User: How can a nanobody grip a surface that mixes exposed aromatic and aliphatic side chains with polar loops? The target is prolectin (C-type lectin domain family 17, member A) from Percomorphaceae.

Target: METKWKDDNVTRAQWSIDQYCPKDNNRRTCKACQSGWLNSTSICYAVNNAERSYHKTWEEARENCTGKNSDLAVIVNEAQKKFTTDNSWSSSGISGYWIGLKVEDGRWKWVDGTNLTNDSWIEPPVNGRCATSLQSQGWRSVNCADKNAWICGKKALSV

Starting nanobody: QVQLVESGGALVQPGGSLRLSCAASGFTLSDALLRWYRQAPGKEREWVAGMFTFTGGTSYEDSVKGRFTISRDDARNTVYLQMNSLKPEDTAVYYCNVLDNDQYWGQGTQVTVSS

This is the structural model for those sequences.
């Protein structure tokens, strides 16, 4: 039982290594984020700059991120905010990118369960509202049922 | 080895046009953010334009919007910046940047807009 448990963990670890450190001619080139994800400040971000027909509500966007072993982006400092906002480009049909911030119980709360610490970054909380990021505008409070592009985030590997 | 090489920088008169090129080698331009930055003497490097390769979505800094166009040629593995209606304040070294897991910079190409 213990050996099988350890073997299962080794198999899962090897799968993760193959996703991040693919072999090429008996050499490994390790990357901190999987292909298509952007690395900044030890966080991997997928900026899903989707066409309007593929836009999602906040909950649908969150489900998309969790299906990729991530969540909607959690942003806790100025460097993370600058990176994600600067790359939340206003392409045709995109008026915002969901981030992992939603009003719960009258407070802005991140998907990881923590509260928003800098109240100046967004309007006061209103029930039914979620946050979007957009270059040059920063964060906005919008209806969680609106359809938008979105940003997933997860910790980068140490490589 | 990943390498980005810019070219096309020149001296032009106000109102003129230039096309900058950024040739990539050591990888294919896909699933990345393609960006152009510029740095005027004594100033911080600033973002100018960007493109998501997957969707082709583009965006521009306000002062260049309508004048500059970012594009790419997949067959040549090259990113372009078409610059029209150039102004003296566009004078800078222009840098190509590619961001995915890692960030790669070119060496820069000088654009000077002067009478």

Advisor: It has to cover the greasy patches while satisfying the polar groups it buries. All structures and outcomes here are computed, and none is confirmed by experiment. Numbering runs sequentially along each chain.

User: With L99W in the binder, is the complex more or less stable?

Advisor: Much less stable, by prediction. Leu99 in CDR3 rests against target Phe83. With tryptophan, no reliable binding mode emerges, suggesting too little room for its rings.

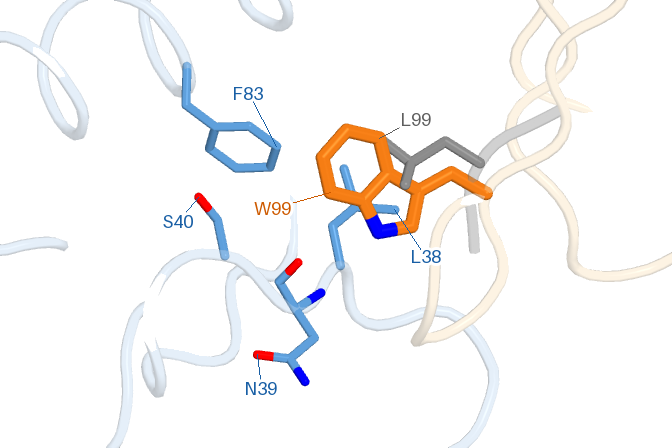
L99W near target Leu38 and Phe83, with the old side chain gray, the new one orange and target residues blue. Each close-up shows one of several predicted models, with close polar atoms joined by dashes; the text follows the consensus of the predictions, so the two can differ.

User: What does D31T/F52Y/D100G do to target engagement?

Advisor: Predicted engagement is far stronger, making this candidate the incumbent. In CDR2, Tyr52 keeps phenylalanine's packing against target Val47, Asn49 and Trp89, and adds a hydrogen bond to the Asn87 backbone. Gly100 preserves a backbone hydrogen bond with target Asn39, while Thr31 in CDR1 only grazes target Gly36. Binder Leu33 and Arg35 lose some packing. The new hydroxyl plausibly helps, but the three effects are inseparable here.

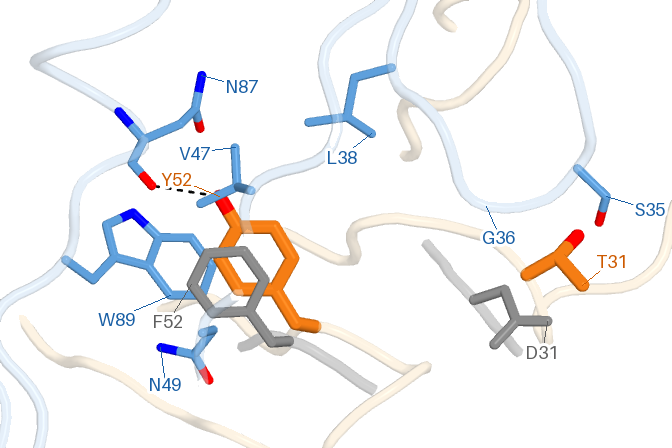
F52Y and D31T with target Gly36, Val47, Asn49, Asn87 and Trp89.

User: Is F54I/G57S a stronger binder, a weaker one, or unchanged?

Advisor: A stronger binder in the model, and the new incumbent. In CDR2, Ile54 touches target Gly36 less than phenylalanine does, while Ser57 adds a hydrogen bond to target Ser91. Binder Thr58 loses its own bond to that serine, and Tyr52 its packing on target Asn49, so the contacts don't clearly explain the gain.

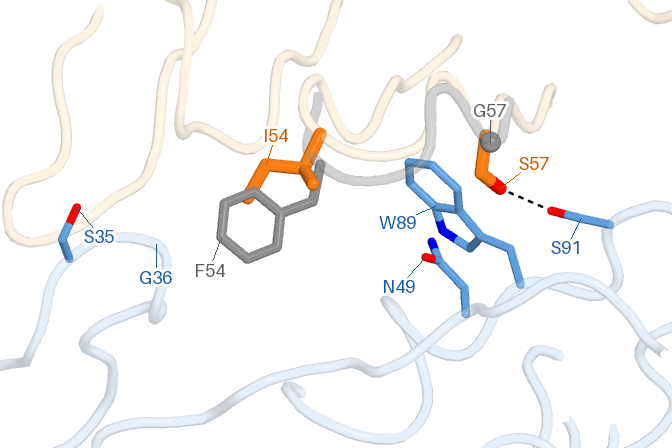
G57S and F54I with target Gly36, Asn49 and Ser91.

User: Does R35L/G100R make the complex more or less stable?

Advisor: Far less stable, as modelled. In the incumbent, Arg35 brushes target Asn87 and Gly100 bonds to the target's backbone. The candidate has no dependable placement, and either substitution could be responsible.

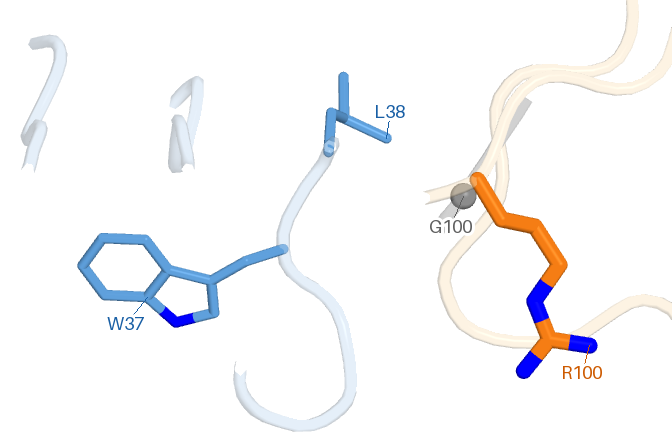
G100R laid onto the incumbent's pose, beside target Trp37 and Leu38.

User: Predict the consequence of S59L/D102W for engagement.

Advisor: Probably much weaker engagement. Leu59 lies against target Trp89, as serine does, but Trp102 forfeits aspartate's salt bridge to target Lys31 and finds no lasting partner. Framework Trp47 also loses contact with target Trp89. The missing charge pair may matter, though it isn't isolated.

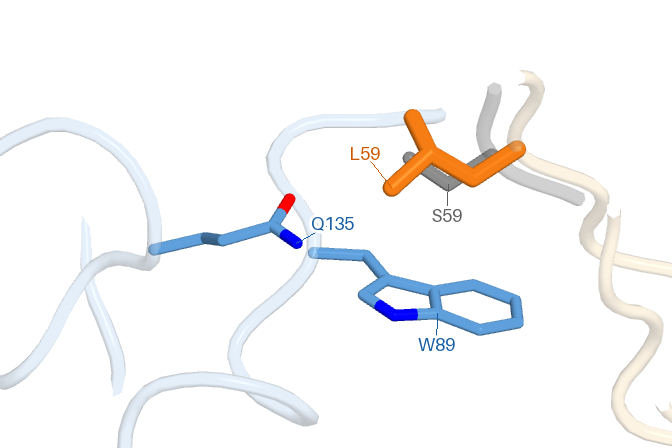
S59L beside target Trp89 and Gln135.

User: Where does G100Q fall: stronger, weaker or no change?

Advisor: A much weaker predicted binder. Gly100 pairs its backbone with target Asn39, and with glutamine the model cannot settle on a complex. Such a close approach may leave little space for a long side chain.

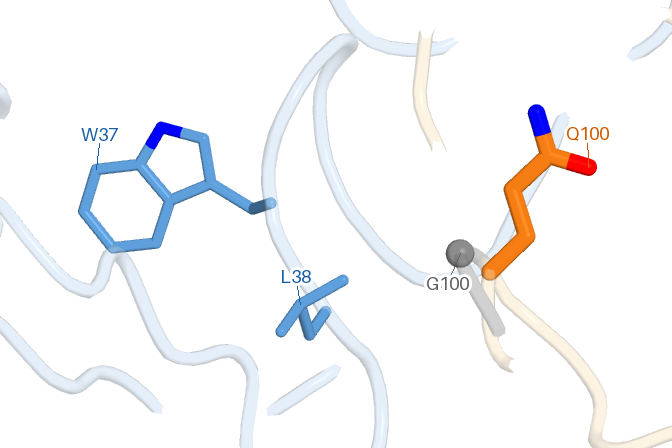
G100Q beside target Trp37 and Leu38.

User: Would the complex be more or less stable with Y52Q/G100P?

Advisor: It is expected to be far less stable, and no convincing arrangement appears. Gln52 removes the ring that covers target Val47 and Trp89, and Pro100 lacks a backbone NH, which could disrupt pairing with target Asn39. Either might suffice.

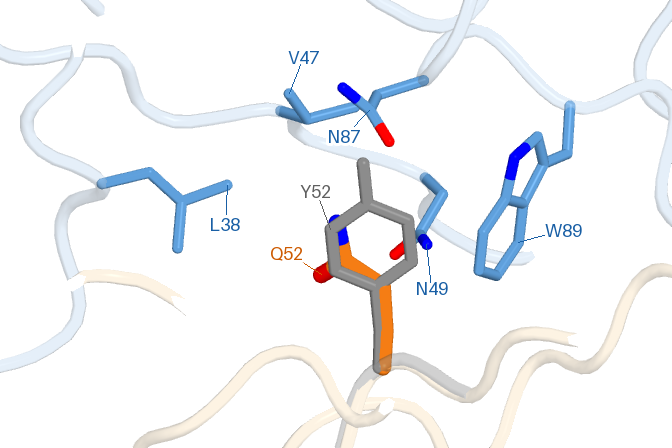
Y52Q laid onto the incumbent's pose, with target Val47, Asn87 and Trp89.

User: How does L33N/S57A/G100D affect engagement?

Advisor: Predicted engagement falls sharply, with no trustworthy pose. Asn33 puts a polar amide where leucine meets target Leu38 and Trp89, Ala57 lacks the hydroxyl that bonds to target Ser91, and Asp100 restores a side chain at the backbone pairing. Their shares are unknown.

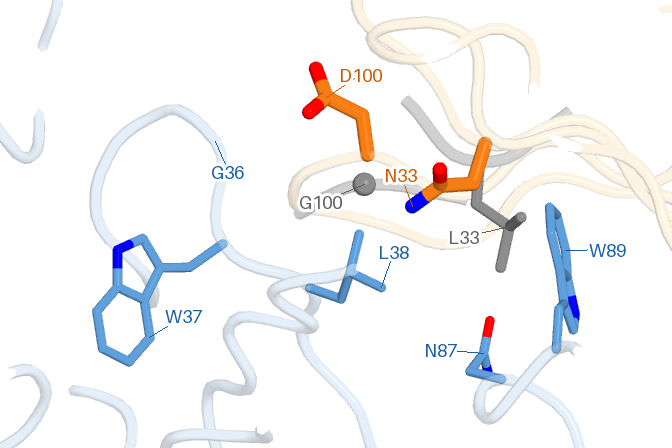
G100D and L33N with target Trp37, Leu38 and Trp89.

User: Sort I54G/G100D: stronger, weaker or unchanged?

Advisor: Much weaker, by prediction, and its placement is uncertain. Ile54 only skims target Gly36, but glycine there might loosen CDR2, compounding any cost of aspartate at the pairing with target Asn39.

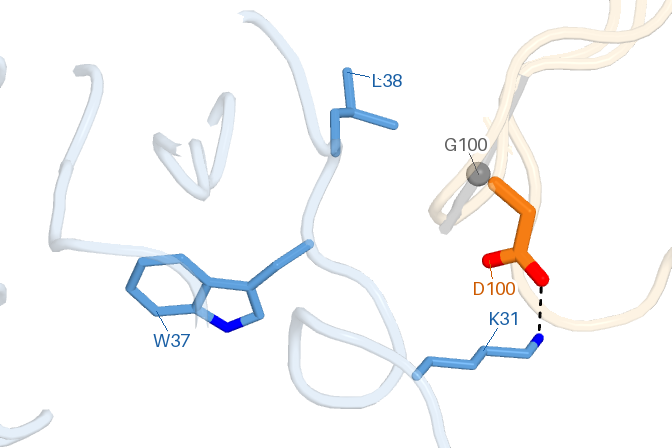
G100D with target Lys31, Trp37 and Leu38.

User: Is the complex more or less stable with N101Y?

Advisor: Far less stable in the model. Asn101 in CDR3 nestles against target Lys31 and Cys33, bonds to the backbone of Ala32 and Cys33, and reaches Asn39 through its own backbone. Tyrosine yields no reliable complex, probably because its bulky ring cannot reproduce the amide's bonds.

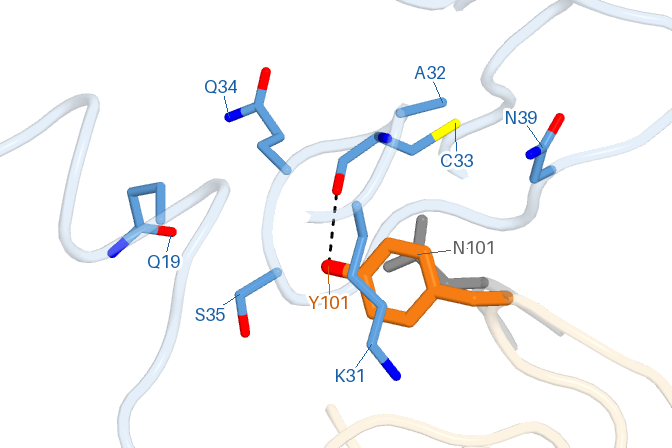
N101Y with target Lys31, Ala32, Cys33 and Asn39.

User: What does G100D alone do to engagement?

Advisor: Probably weaker engagement. The backbone bond to target Asn39 survives and binder Ile54 packs closer to target Gly36, so lost contacts don't explain it. Glycine may simply fit with less strain. Since this pose holds, the substitutions accompanying Asp100 earlier likely added damage of their own.

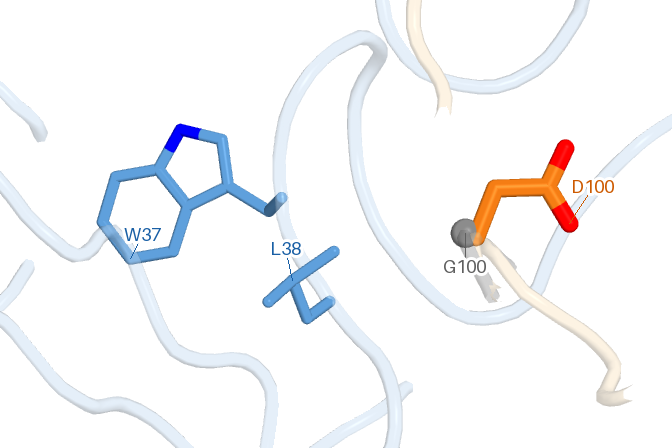
G100D beside target Trp37 and Leu38.

User: Is Y52L/D102Y stronger, weaker or unchanged?

Advisor: A weaker predicted binder. Leu52 still meets target Trp89 but gives up Val47 and the bond to Asn87. Tyr102 trades the salt bridge with target Lys31 for a glancing touch. Binder Trp47 and Leu99 lose packing too, and neither substitution can be singled out.

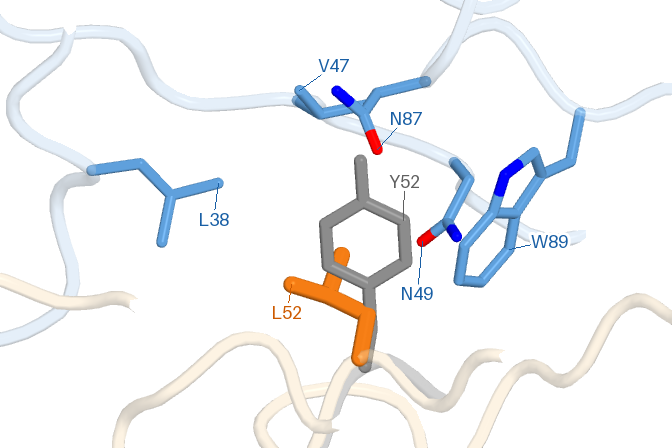
Y52L with target Val47, Asn87 and Trp89.

User: With G100R alone, is the complex more or less stable?

Advisor: Much less stable, as computed. The backbone bond to target Asn39 persists, but the nanobody shifts position. Size offers a consistent reading: glycine fares best, short aspartate worse, and longer glutamine and arginine far worse.

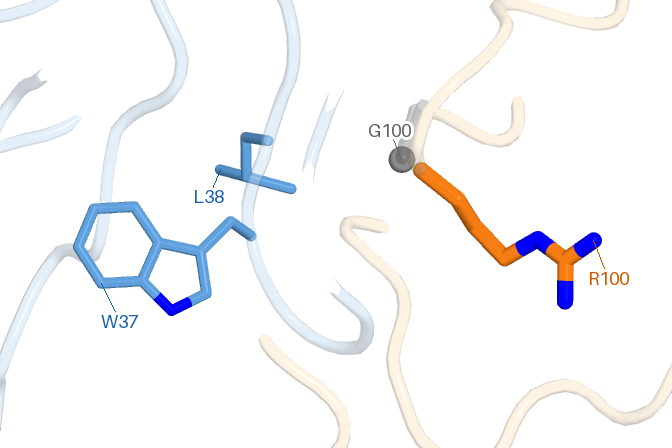
G100R beside target Trp37 and Leu38.

User: Predict the consequence of T58P for engagement.

Advisor: Probably weaker engagement. Thr58 in CDR2 lightly touches target Trp89 and Ser91, and proline keeps only the latter. Binder Ser57 loses its bond to Ser91, although Arg35 gains contacts with target Asn87 and Trp89, and Tyr52 with Asn49. Proline may distort the backbone here.

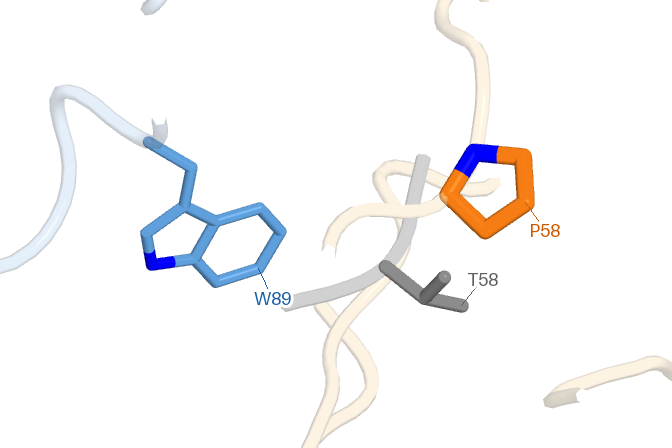
T58P beside target Trp89.

User: Which bin takes T53P: stronger, weaker or no change?

Advisor: A stronger predicted binder, which becomes the incumbent. Thr53 has no stable partner, whereas Pro53 sits against target Gly36. Binder Thr55 loses packing on target Asn49. Arg35, Tyr52 and Ser57 show the same gains and loss as with T58P, so those alone can't explain the improvement. The new packing, or a stiffer CDR2, is likelier.

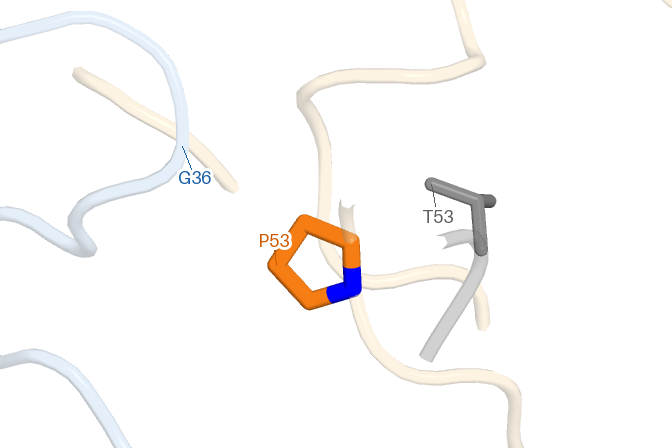
T53P beside target Gly36.

User: Which design is best overall?

Advisor: The one carrying D31T/F52Y/T53P/F54I/G57S/D100G, predicted to bind far better than the start, with a confidently modelled interface.

Sequence: QVQLVESGGALVQPGGSLRLSCAASGFTLSTALLRWYRQAPGKEREWVAGMYPITGSTSYEDSVKGRFTISRDDARNTVYLQMNSLKPEDTAVYYCNVLGNDQYWGQGTQVTVSS

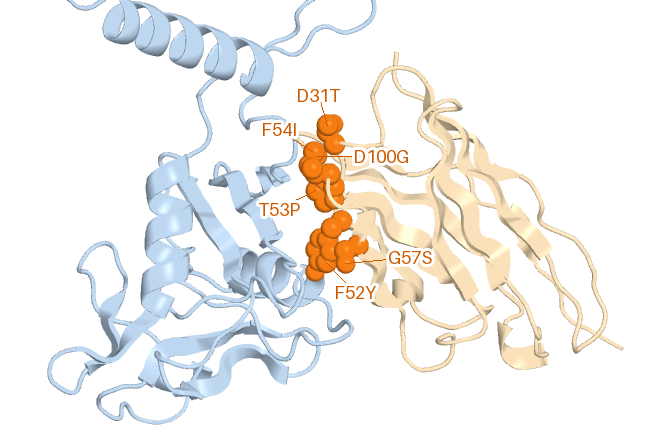
The whole final complex, with the target pale blue, the binder pale orange and side chains that differ from the start as orange spheres.

User: What does this target want from a binder?

Advisor: The predictions favor surrounding target Trp89 with binder Leu33, Arg35, Trp47, Tyr52 and Ser59. Tyrosine suits position 52, apparently by combining packing with hydrogen bonding. Elsewhere in CDR2, they favor Pro53 and Ile54 against target Gly36, and the small hydroxyl residues Thr55 and Ser57, which bond to target Asn49 in the final model.

In CDR3 they favor a compact fit: Leu99 against target Phe83, Gly100 pairing with the Asn39 backbone, and Asn101 bonding to Ala32 and Cys33. Binder Asp102 seems worth keeping near target Lys31, though it never changes alone. They argue against large aromatics at binder positions 99 and 101, side chains at 100, especially long ones, and proline at 58.